# Nanobody changes at a loop and helix surface of bacterial superoxide dismutase

The binder covers a patch of bacterial superoxide dismutase made of two loops, the strand ends leading into them and a stretch of helix. It is a nanobody (VHH) of 115 residues.

Target sequence: MKILAYDNFKPGVTLDDLRPYLRDEVSNVWRLWKAGIVRENYARADVGGVIIVFELDSVEQAMRYTDDFPLSKAGLLEWHFIAFDAPLPLEFLFDPSVDIAKPWDRTAA

Starting nanobody: QLQLVESGGGLVQAGGSMRLSCAASRNIASDEVGWHRQAPGKQRELVAKIFNYNTNYADSVKGRFTISRDNTKNTVYLQMNSLKVEDTAVYYCAATDMTTLETYWGQGTQVTVSS

Here is the predicted structure of the unmutated complex.
């Protein structure tokens, strides 16, 4: 199962608050990437922060990994999680029994 | 390498308002960005800074100045209201890169508040 995780810095956090932890934070992501636990890691373009894609069995597992990050242990981050799966299978394009243009309302969040 | 360009300075009457802009040559969403000012014969002082959603202000400008950013335009703003003669200074934009911890400075823009 894939879990999208992204962080926000807590109110009042400054760059100087982060300095002591930044190297260890990056090192921890690297170790999890080598272990196949982190599949993808990106910097956010909207605010300071990261996007992580985990390969895990549950959001609870992802929360345990993010809770162990140096910045999380220092109380400087909030984490948010979205579990996700593959969308509608593309084989519907080739199945003549399925009208792919016919709506079956997929607008709910 | 980051380049910062300030604009929006000029002459304004006391009690008036002015908005400064700082355009960055790259995405600055991860940077700590701020405004500093330097009056003639004085040391440069912090006016306001922003890191993500967290803002900090010098006591002398609280309630009158507002820092904000638009990361889609790589731009930081300083809205200055209820301007006073003592706000007269050259205003500098500064950004500190979170990864290298290097600080980059703009060239400055003059703000002159007349009585």
């Amino acid at each position: 199962m894939k879990i999208l995780a992204y962080d926000n810095f807590k109110p009042g956090v400054t760059l100087d608050d982060l300095r002591p932890y930044l190297r260890d934070e990056v090192s921890n992501v690297w170790r999890l990437w080598k272990a196949g636990i982190v599949r993808e890691n990106y910097a956010r373009a909207d605010v300071g922060g990261v996007i992580i894609v985990f390969e895990l069995d549950s959001v609870e597992q992802a929360m345990r990994y993010t809770d162990d990050f140096p910045l999380s242990k220092a109380g400087l981050l909030e984490w948010h999680f979205i579990a996700f799966d593959a969308p509608l299978p593309l084989e519907f394009l080739f199945d003549p029994s399925v009208d792919i243009a016919k709506p079956w309302d997929r607008t709910a969040a | 390498q980051l380049q910062l360009v300030e604009s929006g300075g000029g002459l304004v009457q006391a009690g008036g308002s002015m908005r400064l802009s700082c355009a960055a040559s790259r995405n600055i969403a991860s940077d700590e960005v701020g405004w500093h000012r330097q009056a003639p014969g004085k040391q440069r002082e912090l006016v306001a800074k922003i890191f993500n959603y967290n803002t900090n202000y010098a006591d002398s400008v609280k309630g009158r100045f507002t820092i904000s950013r638009d990361n889609t335009k790589n731009t930081v703003y300083l809205q200055m209201n209820s301007l006073k003669v003592e706000d007269t200074a050259v205003y500098y934009c500064a950004a500190t890169d979170m990864t290298t911890l290097e600080t980059y400075w703009g060239q400055g823009t003059q703000v002159t508040v007349s009585s």

All structures and binding outcomes here are computational estimates, and none has been measured. Numbering is sequential along each chain and follows no antibody scheme. Each step is compared with the baseline, the best design so far.

## Step 1: S30Q/T99I

The pair under evaluation is S30Q/T99I, and the result is predicted to bind far more tightly than the starting design, which cannot be placed reliably on the target. In CDR1, Q30 rests against target A43 and G48 and hydrogen bonds to the backbone of R44, V47 and G49. In CDR3, I99 only grazes target V26. The contacts suggest a larger role for glutamine, but this step does not separate the two changes. Both are carried forward.

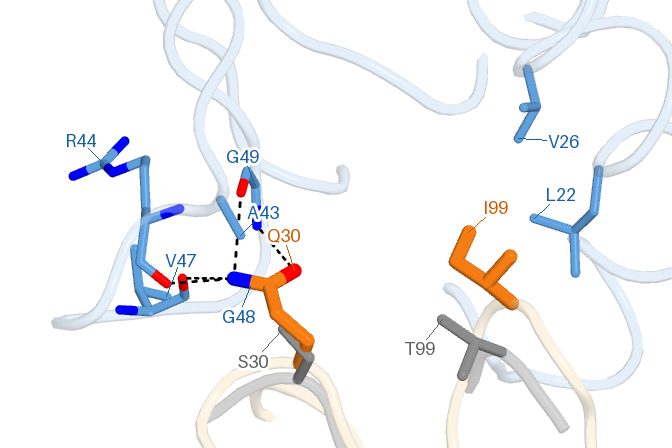
S30Q/T99I near target V26, A43, R44 and V47 to G49, with old side chains gray, new ones orange and target residues blue. Here and below, any dashes link polar atoms that lie close in one sampled model; only those that persist from model to model count as bonds in the text.

## Step 2: F51Y

The computed verdict on F51Y is reduced binding. Either ring at this CDR2 position lies against target F9, T14, L15 and L18. With tyrosine, however, binder N52 and M98 lose target F9, and M98 picks up target L22. The added hydroxyl may disturb the fit around this largely nonpolar patch. The baseline stands.

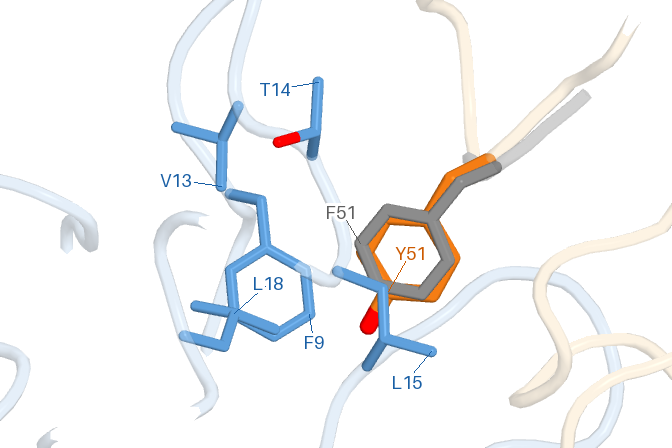
F51Y beside target F9, T14, L15 and L18.

## Step 3: D31F

The D31F variant's predicted affinity is higher than the baseline's. Neither side chain at this CDR1 position keeps a steady hold on the target. Elsewhere, binder F51 loses target L15 and binder N52 loses target F9, so the contacts do not explain the gain. D31F joins the baseline.

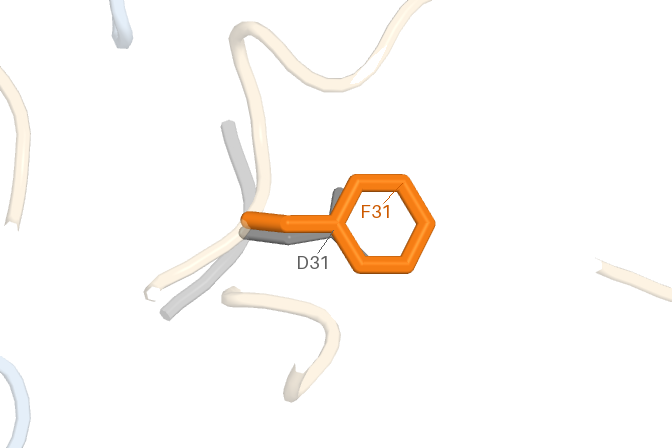
D31F, with no target residue near enough to draw.

## Step 4: Q30T

Here Q30T is evaluated, giving a far looser binder in the prediction. Threonine touches only target G48, giving up A43 and the backbone hydrogen bonds to R44, V47 and G49. Binder N27 also lets go of target A45, although binder N52 gains target V47. Threonine is probably too short to reach the backbone groups that glutamine's amide engages. Q30 stays.

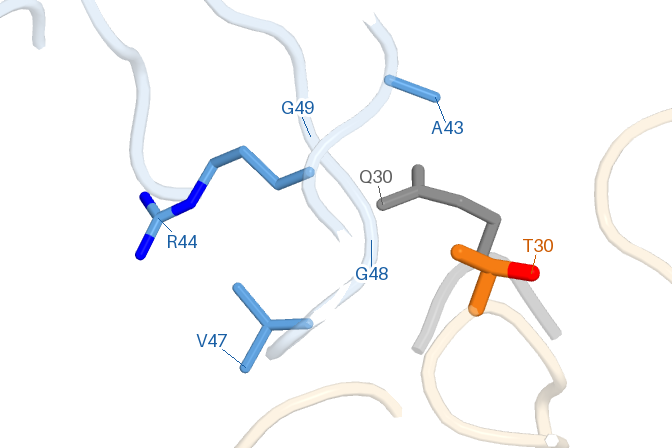
Q30T beside target A43, R44 and V47 to G49.

## Step 5: F51L

For F51L, the predicted verdict is improved binding. Leucine keeps contact with target F9 and T14 but no longer reaches L18. Binder E32 gains a hydrogen bond to the target's L15 backbone, and binder N52 now bonds to target N8 and leans on F9. Binder N27 loses its packing against target A45. A smaller hydrophobic side chain plausibly lets its neighbours settle closer. F51L is carried forward.

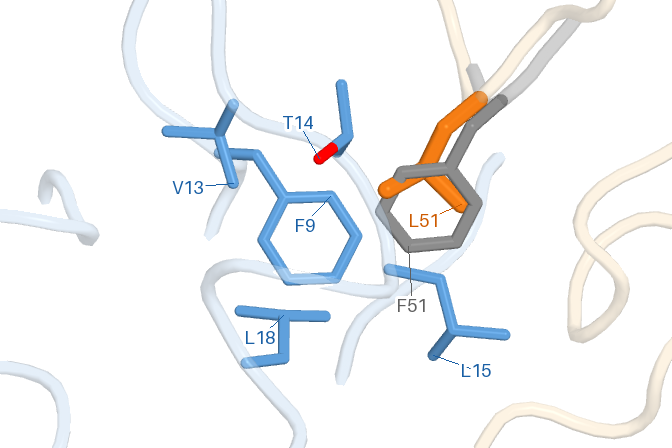
F51L among target F9, T14, L15 and L18.

## Step 6: A29L

The modelled affinity of A29L is lower than the baseline's. Leucine retains this CDR1 residue's contacts with target A45 and V47 and its backbone bond to G48, and adds D46. Yet three hydrogen bonds disappear: binder N27 to target A45, binder Q30 to target V47, and binder N52 to target N8. The extra bulk may push the loops out of alignment. A29 stays.

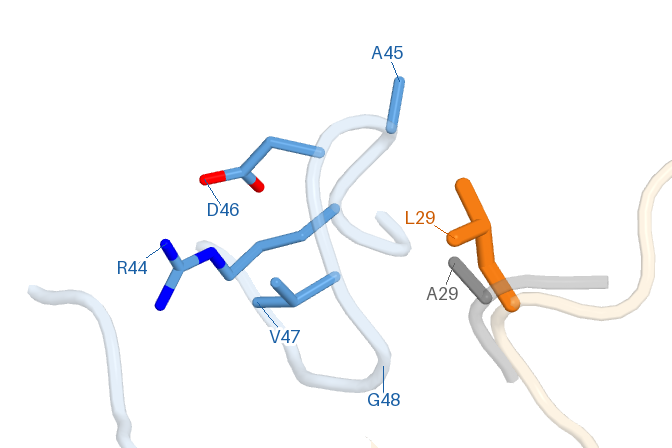
A29L along the target loop from R44 to G48.

## Step 7: N54R

The change evaluated is N54R, and the variant is expected to bind far more loosely than the baseline. In CDR2, N54 hydrogen bonds to the backbone of target K10, G12 and V13 while nestling against P11 and G12. With arginine, no reliable binding arrangement emerges. A long, charged side chain probably cannot replace the compact amide in this turn. The change is dropped.

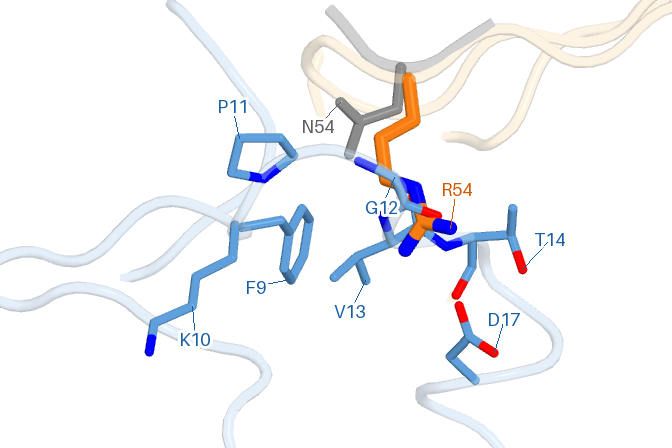
N54R, overlaid on the baseline's pose, near target F9 to T14 and D17.

## Step 8: N56H

The computed verdict on N56H is essentially unchanged binding. In CDR2, N56 just brushes target T14, whereas histidine sits against both G12 and T14. The added contact brings no evident benefit, perhaps because this position is peripheral. The baseline keeps N56.

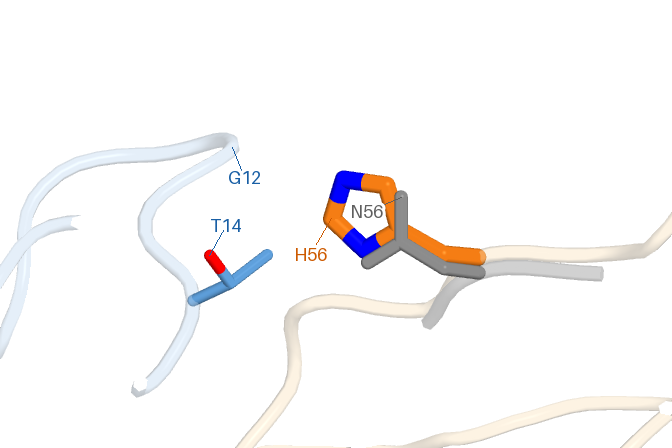
N56H beside target G12 and T14.

## Step 9: E32V

Compared with the baseline, E32V has a far lower predicted affinity. Valine at this CDR1 position still touches target L15, but its side chain cannot make glutamate's hydrogen bond to the L15 backbone. Binder N27 regains packing with target A45. Because target L15 begins a helix, the carboxylate likely satisfies an exposed backbone NH there, which hydrocarbon cannot do. E32 stays.

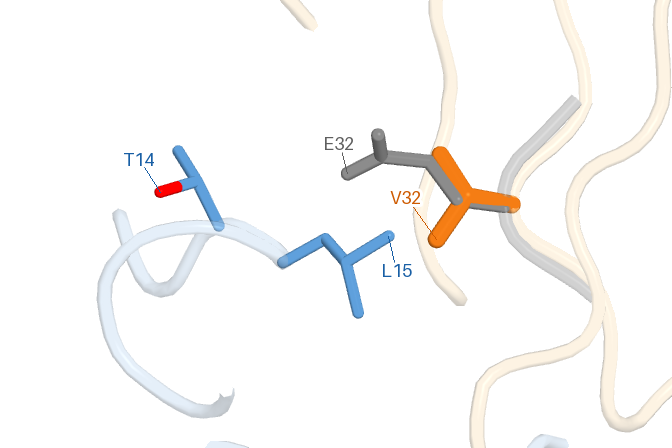
E32V next to target T14 and L15.

## Step 10: L51Y/D97P

Under evaluation is L51Y/D97P, modelled as a far looser binder than the baseline. Y51 keeps target T14 and trades F9 for L15 and L18. In CDR3, D97 only skims target L15, while P97 bonds through its backbone to target R19, as does binder T100. Binder N27 and M98 gain contacts with target A45 and L22, respectively.

Against these additions, binder E32 loses its bond to target L15, and binder N52 loses target N8 and F9. Those losses may dominate, though neither change can be blamed alone. Both are dropped.

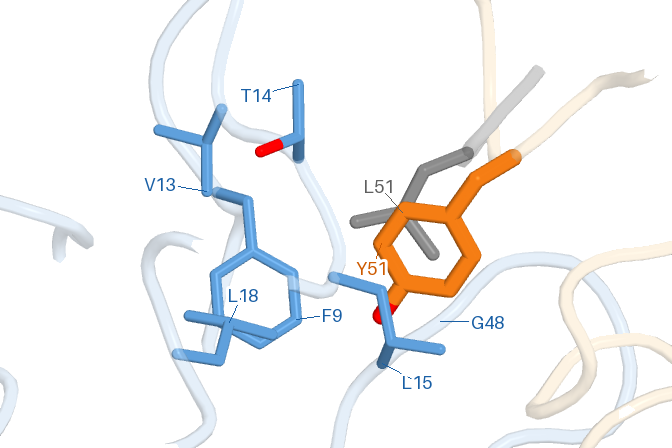
L51Y among target F9, T14, L15, L18 and G48.

## Step 11: L51F/L101F

The verdict on L51F/L101F is a predicted reduction in binding. F51 adds target L15 and L18 to leucine's contacts, and F101 in CDR3 adds target L22 to L15 and R19. Again, binder E32 loses its bond to target L15, and binder N52 loses target N8 and F9. This reverses the gains of step 5 and suggests that the ring at 51 is responsible, but L101F is untested alone. The baseline stands.

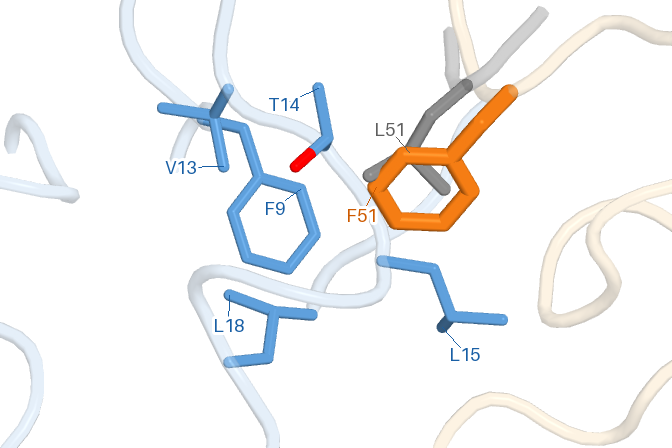
L51F beside target F9, T14, L15 and L18.

## Step 12: A29G

The A29G variant's computed affinity falls below the baseline's. Glycine preserves the backbone bond to target G48 but loses contact with A45 and V47. Alanine's methyl group seems to fill a small space, and removing it may also make CDR1 more flexible. A29 is retained.

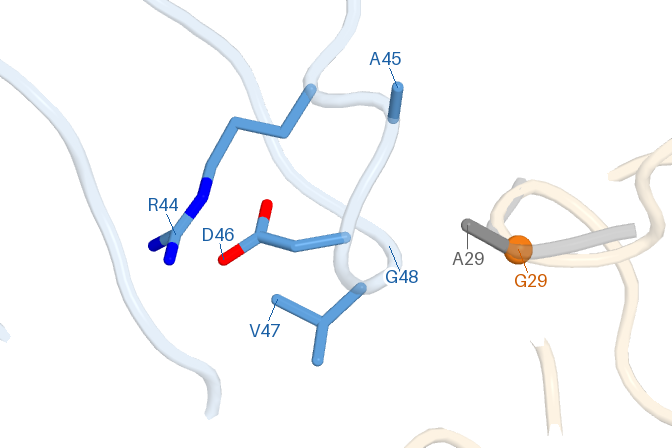
A29G near target A45, V47 and G48.

## Step 13: A29S/E32R

This step evaluates A29S/E32R, which is predicted to bind far more loosely than the baseline. The variant has no dependable placement, so its contacts cannot be read. Serine puts a hydroxyl where alanine meets target A45 and V47, and arginine replaces the acceptor facing the target's L15 backbone with a positively charged donor. Either could contribute, and neither is kept.

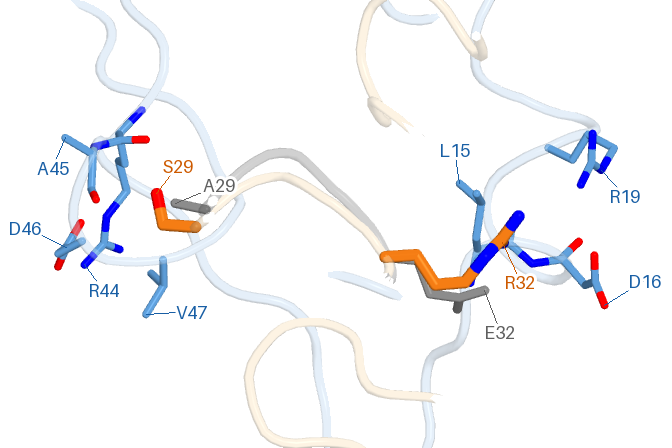
A29S/E32R, overlaid on the baseline's pose, near target L15, D16, R19 and R44 to V47.

## Step 14: L51P

The modelled verdict on L51P is greatly reduced binding. Leucine lies against target F9 and T14, whereas the proline variant cannot be positioned with confidence. Proline restricts the backbone and lacks an amide hydrogen, so it may distort CDR2. L51 stays.

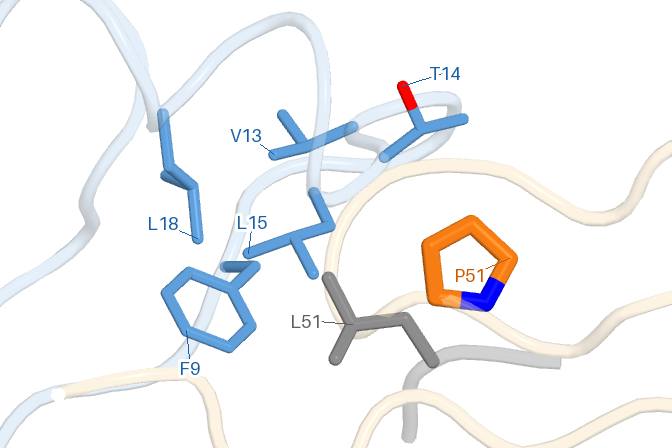
L51P, overlaid on the baseline's pose, among target F9, T14, L15 and L18.

## Step 15: Q30T

Tried again on the baseline that now carries L51, Q30T has lower predicted affinity. Threonine touches target A45, V47 and G48 but makes none of glutamine's backbone bonds. Binder N27 and N52 lose their bonds to target A45 and N8, respectively, and binder L101 leaves target L15. Packing appears to be a poor substitute for the amide's bonds. Q30 is retained.

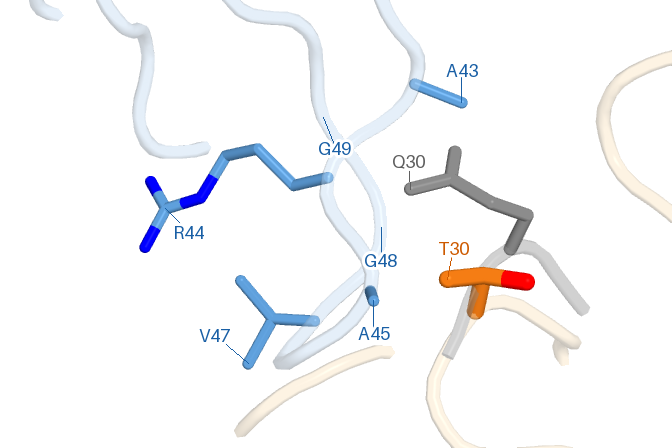
Q30T beside target A43 to A45 and V47 to G49.

## Step 16: N54Q

With N54Q under evaluation, the prediction is a looser binder than the baseline. Glutamine keeps the bond and contact with target G12 but loses K10, P11 and V13, and binder N52 loses its bond to target N8. One extra methylene probably carries the amide past its best position in the turn. N54 stays.

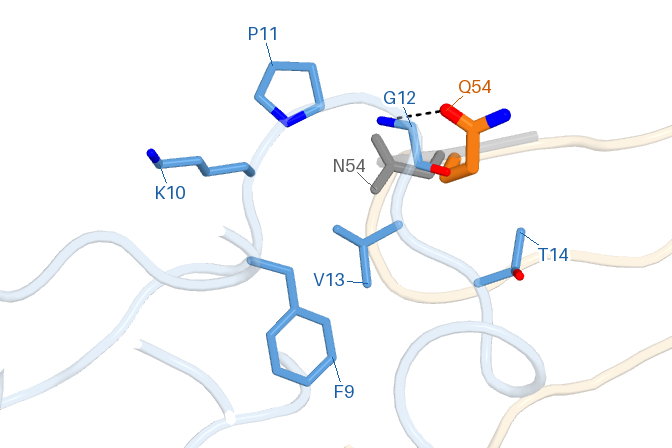
N54Q along target F9 to T14.

## The design with S30Q/D31F/F51L/T99I

The best design overall carries S30Q/D31F/F51L/T99I. It is predicted to bind far better than the start, with moderate confidence in the modelled interface.

Final sequence: QLQLVESGGGLVQAGGSMRLSCAASRNIAQFEVGWHRQAPGKQRELVAKILNYNTNYADSVKGRFTISRDNTKNTVYLQMNSLKVEDTAVYYCAATDMITLETYWGQGTQVTVSS

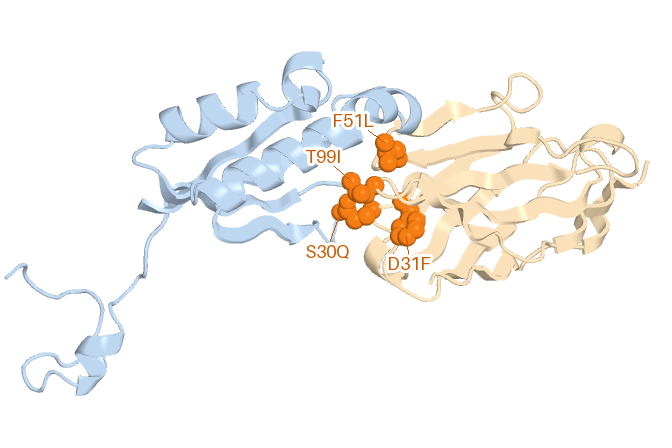
The whole final complex, with the target pale blue, the binder pale orange and the S30Q/D31F/F51L/T99I side chains as orange spheres.

## What this target wants from a binder

The predictions favor polar side chains sized to reach exposed target backbone. Binder Q30 serves the target loop from R44 to G49, binder N54 the turn from K10 to V13, and binder E32 the helix start at L15. Supporting hydrogen bonds run from binder N27, N52 and N71 to target A45, N8 and D46, respectively, and binder K49 forms a salt bridge with target D16.

Between these anchors, the predictions favor modest hydrophobic groups: alanine at binder position 29 against target A45 and V47, and leucine at 51 against target F9 and T14. Binder T96, M98 and L101 cover target L15, though none is tested alone. Binder F31 is favored for reasons the contacts do not reveal, and the separate value of I99 is unknown.

In the binder, the predictions disfavor threonine at 30, longer side chains at 54, loss of the carboxylate at 32, glycine or leucine at 29, and aromatic rings or proline at 51. They repeatedly disfavor extra packing that comes at the cost of the existing hydrogen bonds.